# Point mutations in a nanobody directed at a Terriglobia transcriptional repressor

The target was a transcriptional repressor from Terriglobia, or possibly one domain of it: MTKESFHVQSRNTRQKEAIRTAFLTEDRPLSPEETLNYAQEQVEGISIATIYRNISTLVEERWLTPVDIPGESTRYEVAGKGHHHHFRCNSCGKVFEMPGCGINGSNKPKLPRGFRATSHEFFLFGLCPSCK

The starting binder was a nanobody (VHH) of 120 residues: DVQLVESGGGLVQPGGSLRLSCAASGDISSLIVLGWYRQAPGKQRELVATILGNGRTEYADSVKGRFTISRDNAKNTVYLQMNSLRPEDTAVYYCNAMKLGPNGPVDDYWGQGTLVTVSS

The two are predicted to dock like this:
Amino acid sequence: MTKESFHVQSRNTRQKEAIRTAFLTEDRPLSPEETLNYAQEQVEGISIATIYRNISTLVEERWLTPVDIPGESTRYEVAGKGHHHHFRCNSCGKVFEMPGCGINGSNKPKLPRGFRATSHEFFLFGLCPSCK
Amino acid sequence: DVQLVESGGGLVQPGGSLRLSCAASGDISSLIVLGWYRQAPGKQRELVATILGNGRTEYADSVKGRFTISRDNAKNTVYLQMNSLRPEDTAVYYCNAMKLGPNGPVDDYWGQGTLVTVSS
């Protein structure tokens, strides 16, 4: 392994680790731009293209899963979490995890006659503690 | 599919200027990052500059202040204006586009490359 090859391998490993650390530390869905901002604190000069490529790899590895909020750009969160929902702050735009399912028991929605639900999505919008 | 066609490469003296163009066509509605990379003989391909859909730009330290990336949305074309060229800038320059895939992964698309030679 040449000196030049070793240096490139070490930087690529540091970049991937910085990105994983951003997701683990923030423990919420992050946009690629948010991920860049956190990762740049650990690895100088990391580019948005590097962020997108690493997110793509981590999704392929099933370490991250996409979070799609209607009308919003895709965010990503650590995979393997149980059923949960999301809260988006109207002020700062950050997205947070809400553990558990809010639709059960007496909270079940009424359906028109003959309809059968096979899935649901639940989003809340409001102000986070920092923006309230 | 996305097709990228570069143009504008050539031979130039040190201190000179070139403008590279990259025309994008095909299914371009979901491109999220456009950029230029370069590869010198015997070296790995390296990032030169990127531009996002919102106009944000990023540059490699080696080209900051000398190179400018821009885009013309009406022509679906991205440009790299290269000023104060040095022999170290000699490389094949590649246009790159990143497209968001259906399940979250990005797809990379590359042009054929255009050769830039900076020599006395």

The site centred on a helical stretch of the target bearing Ile48, Ala49, Tyr52, Arg53, Ser56 and Val59, preceded by Ser47 in a loop. All three nanobody CDR loops and the framework contributed to the starting interface. Residues are numbered sequentially along each chain, without an antibody numbering scheme.

All structures were predicted, and all binding outcomes were computed from them rather than measured. Each candidate was compared with its parent, the best design up to that point.

## 1. Met98 to Ser

Binder Met98, in CDR3, lay against Ala49, Tyr52 and Arg53 of the target. Following its mutation to Ser, the complex was predicted to be far less stable, and the parent was kept. The candidate could not be placed reliably on the target. A small polar side chain probably left bare the surface that methionine had covered.

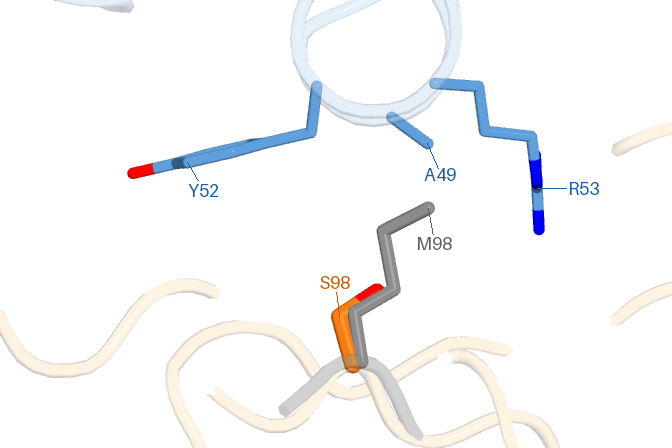
Met98 to Ser, laid onto the parent's pose, with the old side chain in gray, the new one in orange and target Ala49, Tyr52 and Arg53 in blue. Each close-up shows one of several predicted models, with close polar atoms joined by dashes; the text counts only contacts that most of the models share.

## 2. Glu58 to Leu

Glu58, in the binder's CDR2, rested on target Ser47 and Ile48 and hydrogen-bonded to the Ile48 backbone. The Leu variant was predicted to be a far worse binder than the parent and was dropped. No dependable binding geometry emerged. Leucine's side chain cannot form hydrogen bonds, which may have left that backbone without a partner.

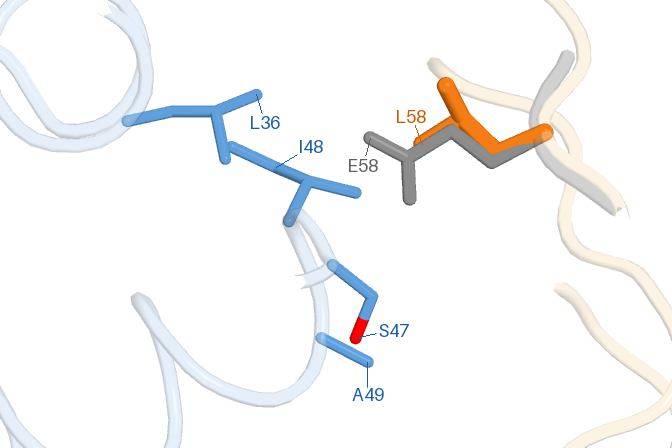
Glu58 to Leu, laid onto the parent's pose, beside target Leu36, Ser47, Ile48 and Ala49.

## 3. Glu58 to His

The same glutamate, with its hold on target Ser47 and Ile48, was next mutated to His. If tested, this candidate would be expected to fall far behind the parent, which was retained. Its position on the target was uncertain. Histidine can form hydrogen bonds, but its mostly neutral ring presumably could not reproduce the geometry of a flexible carboxylate.

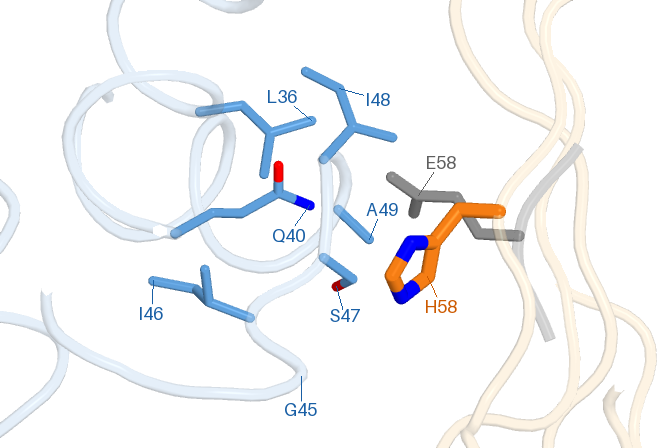
Glu58 to His, with target residues including Leu36, Ser47, Ile48 and Ala49.

## 4. Met98 to Val

Binder Met98, spanning target Ala49, Tyr52 and Arg53, was mutated to Val. The resulting complex was predicted to be less stable, so Met98 stayed. Again no arrangement could be trusted, although the penalty was smaller than with serine. Nonpolar character seemed to help, but a short, branched side chain probably lacked the necessary reach.

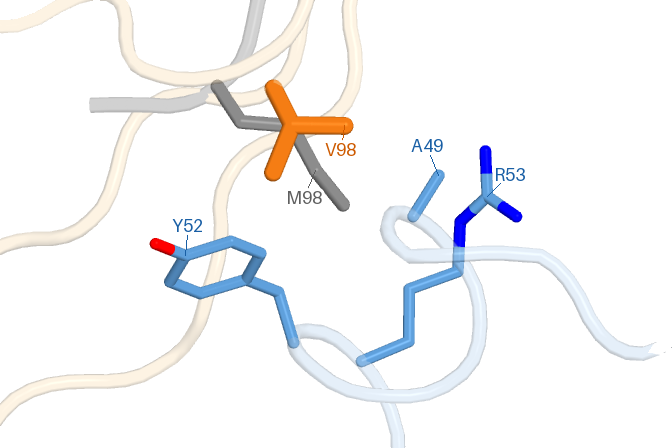
Met98 to Val, with target Ala49, Tyr52 and Arg53.

## 5. Glu58 to Asp

Mutating binder Glu58 to Asp shortened the side chain that reached target Ser47 and the Ile48 backbone. Against this target, the variant was predicted to bind less well than the parent and was set aside. Its placement was unresolved. Because the charge was preserved, the result suggested that the carboxylate also had to extend far enough.

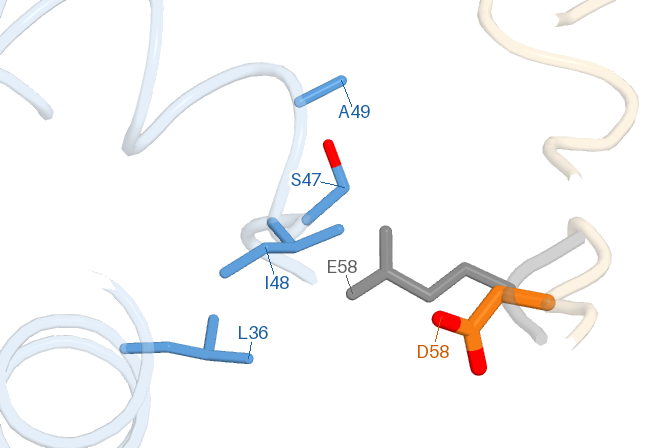
Glu58 to Asp, with target Leu36, Ser47, Ile48 and Ala49.

## 6. Leu52 to Gln

Binder Leu52, in CDR2, leaned on target Ile48 and was mutated to Gln. In a test, the candidate would be expected to come out ahead, and it became the new parent. Gln52 still touched Ile48, so the contacts did not explain the gain. A polar amide may have been better suited to the neighbourhood of target Glu33.

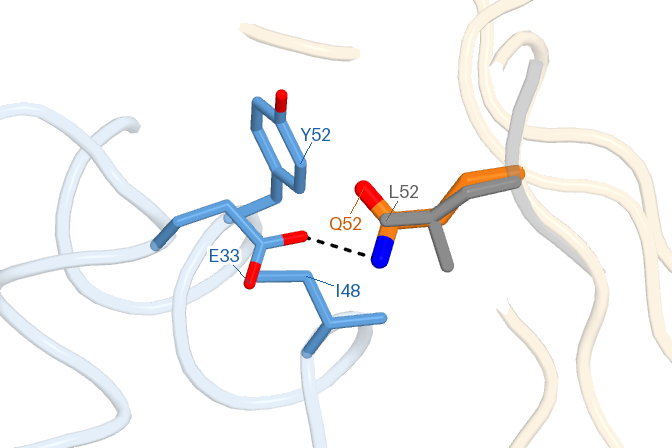
Leu52 to Gln, with target Glu33, Ile48 and Tyr52.

## 7. Asp108 to Glu

Asp108, in the binder's CDR3, formed a salt bridge with target Arg53. After its mutation to Glu, the modelled complex was more stable, and Glu108 was carried forward alongside Gln52. The longer side chain kept the salt bridge and also packed against Arg53. Binder Pro105 picked up contact with target Val59, while binder Asn96 lost its hydrogen bond to Arg53. The extra methylene plausibly allowed a closer fit along the arginine.

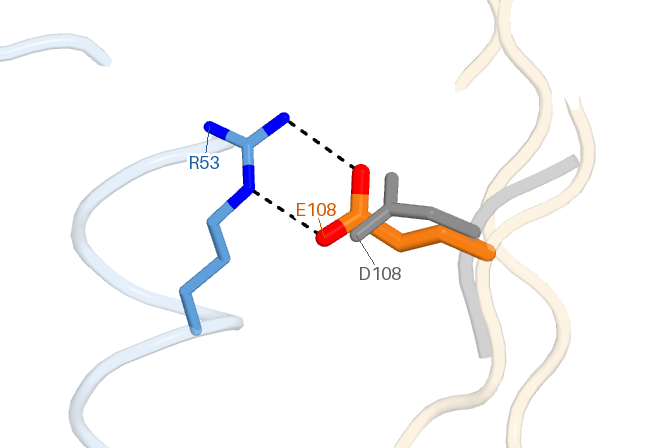
Asp108 to Glu, with target Arg53.

## 8. Gln52 to Leu

Binder Gln52, in contact with target Ile48, was returned to Leu with Glu108 now present. This variant was a worse predicted binder than the parent, and Gln52 was kept. Leucine touched target Glu33 as well as Ile48, but a hydrocarbon is probably a poor neighbour for that carboxylate. Glutamine was thus favored in both backgrounds.

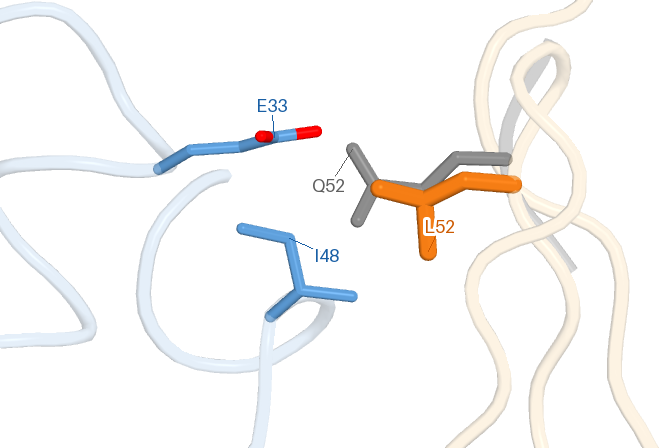
Gln52 to Leu, with target Glu33 and Ile48.

## 9. Val106 to Leu

Binder Val106, in CDR3, packed against target Tyr52 and made a backbone hydrogen bond to target Ser56. If tested, the Leu variant should be about level with the parent, according to the prediction, and it was not adopted. Leu106 touched target Tyr52, Arg53 and Ser56 without that bond, and binder Gln52 gained a hydrogen bond to target Glu33. However, binder Met98 lost contact with target Tyr52, and binder Pro105 with target Val59 and Glu60. Gains and losses apparently cancelled.

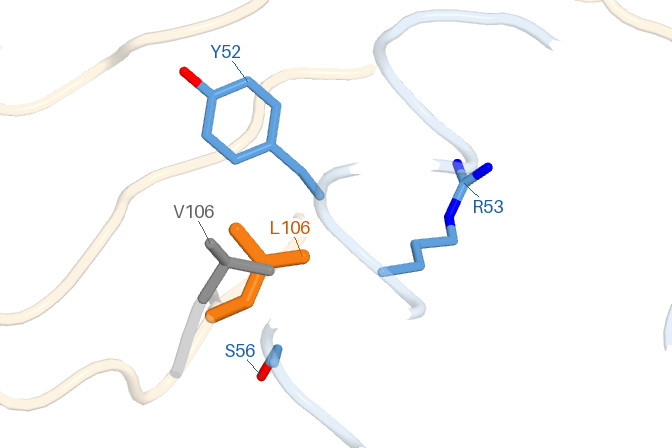
Val106 to Leu, with target Tyr52, Arg53 and Ser56.

## 10. Thr50 to Tyr

Thr50, in the binder's CDR2, only grazed target Ile48. Following its mutation to Tyr, the computed complex was much less stable, and the parent stood. No convincing docking was obtained. The slight original contact evidently did not imply spare room, and the aromatic ring may have crowded Ile48 or adjacent binder residues.

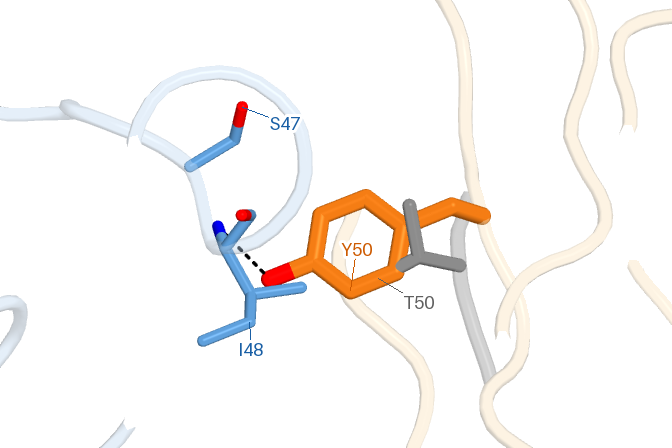
Thr50 to Tyr, with target Ser47 and Ile48.

## 11. Asn54 to Ile

Binder Asn54, in CDR2, hydrogen-bonded to target Glu33. The Ile variant was predicted to bind more weakly than the parent and was discarded. Ile54 made no persistent contact with the target, and the salt bridge between binder Arg56 and target Glu33 also disappeared. The asparagine had probably helped to organize the polar contacts around this acidic residue.

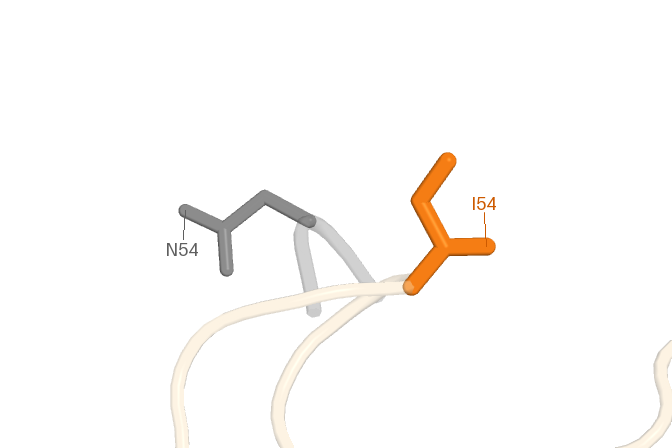
Asn54 to Ile, with the parent laid onto the new pose and no target residue near enough to draw.

## 12. Ile32 to Val

Binder Ile32, in CDR1, sat against target Tyr52 and was mutated to Val. The prediction was that this candidate would outperform the parent if tested, and it became the parent in turn. Val32 retained the Tyr52 contact, leaving no evident explanation in the contacts, although a slightly smaller side chain may have fitted the ring more comfortably.

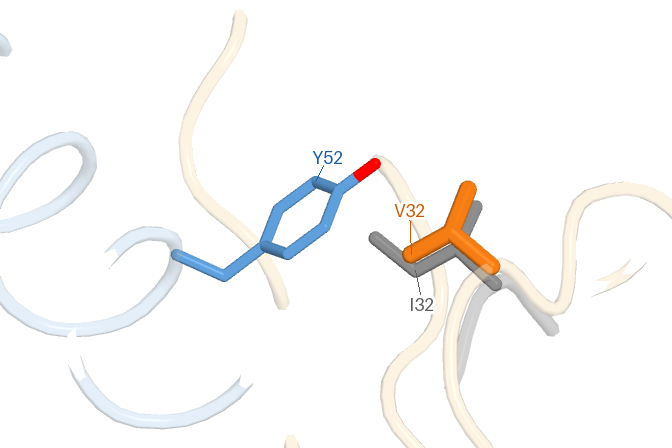
Ile32 to Val, with target Tyr52.

## 13. Gly53 to Ser

Binder Gly53, in CDR2, had no consistent contact with the target. With Ser in its place, the complex was predicted to be about equally stable, and glycine was retained. Ser53 likewise stayed clear of the target, suggesting that the loop accommodated a small side chain without benefiting from it.

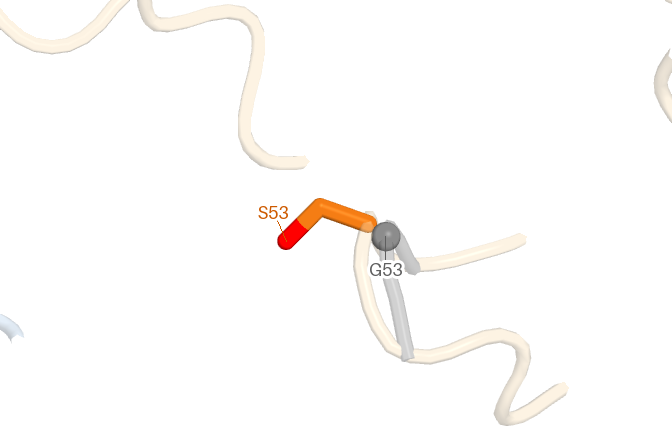
Gly53 to Ser, with no target residue close enough to be shown.

## 14. Val33 to Pro

Binder Val33, in CDR1, touched both Ile48 and Tyr52 of the target. The Pro variant was a much poorer predicted binder than the parent and was rejected. It had no well-defined position on the target. Proline restricts the backbone and removes an amide hydrogen, so it may have distorted the binder as well as its nonpolar packing.

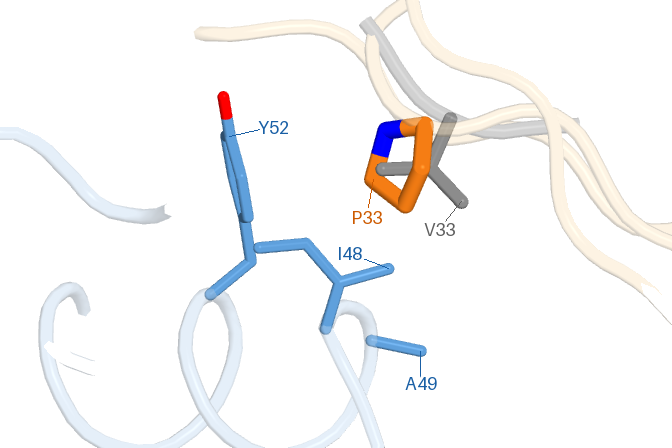
Val33 to Pro, with target Ile48, Ala49 and Tyr52.

## 15. Glu58 to Met

Binder Glu58, still packed against target Ser47 and Ile48 and bonded to the Ile48 backbone, was mutated to Met. In a test, the candidate would be expected to trail the parent, so Glu58 remained. Methionine preserved the packing but lost the hydrogen bond. Together with Leu, His and Asp, this suggested that the position needed both length and a carboxylate.

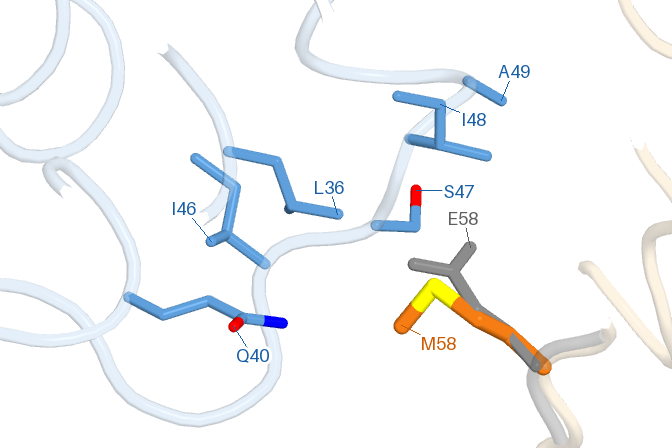
Glu58 to Met, with target residues including Leu36, Ser47, Ile48 and Ala49.

## 16. Asn103 to Ser

Asn103, in the binder's CDR3, brushed target Val59 and Pro66. Following its mutation to Ser, predicted stability was essentially unchanged, and the parent was kept. Ser103 made the same marginal contacts, consistent with a peripheral position where either small polar residue would serve.

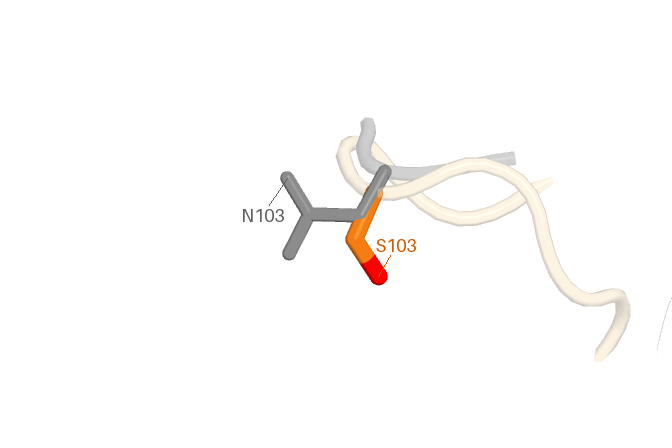
Asn103 to Ser, with no target residue within drawing distance.

## The resulting design and the preferences of the site

The best design was candidate 12, combining Ile32 to Val, Leu52 to Gln and Asp108 to Glu: DVQLVESGGGLVQPGGSLRLSCAASGDISSLVVLGWYRQAPGKQRELVATIQGNGRTEYADSVKGRFTISRDNAKNTVYLQMNSLRPEDTAVYYCNAMKLGPNGPVDEYWGQGTLVTVSS

It was predicted to bind far better than the starting nanobody, although confidence in its modelled interface was only moderate.

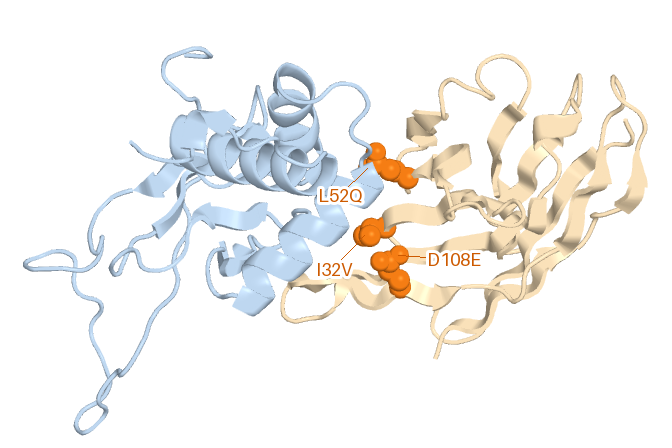
The final complex, with the target in pale blue, the binder in pale orange and side chains differing from the start as orange spheres.

The predictions favored nonpolar cover for target Ile48, Ala49 and Tyr52, supplied by compact valines at binder positions 32 and 33 and a long methionine at 98. Binder Val106 and Pro105 extended this cover from target Tyr52 to Ser56 and Val59, with backbone hydrogen bonds from binder Val106 to Ser56 and from binder Gly104 to target Tyr76.

Around this patch, the predictions favored polar side chains of suitable reach. Binder Glu58 met the backbone of target Ile48, binder Glu108 and framework Tyr37 engaged target Arg53, and binder Gln52 and Asn54 faced target Glu33. They disfavored shortening binder Met98, replacing Glu58 with any residue tried, placing aliphatic side chains at 52 or 54, and introducing tyrosine at 50 or proline at 33. Modest changes at binder positions 53, 103 and 106 were tolerated but brought no predicted advantage.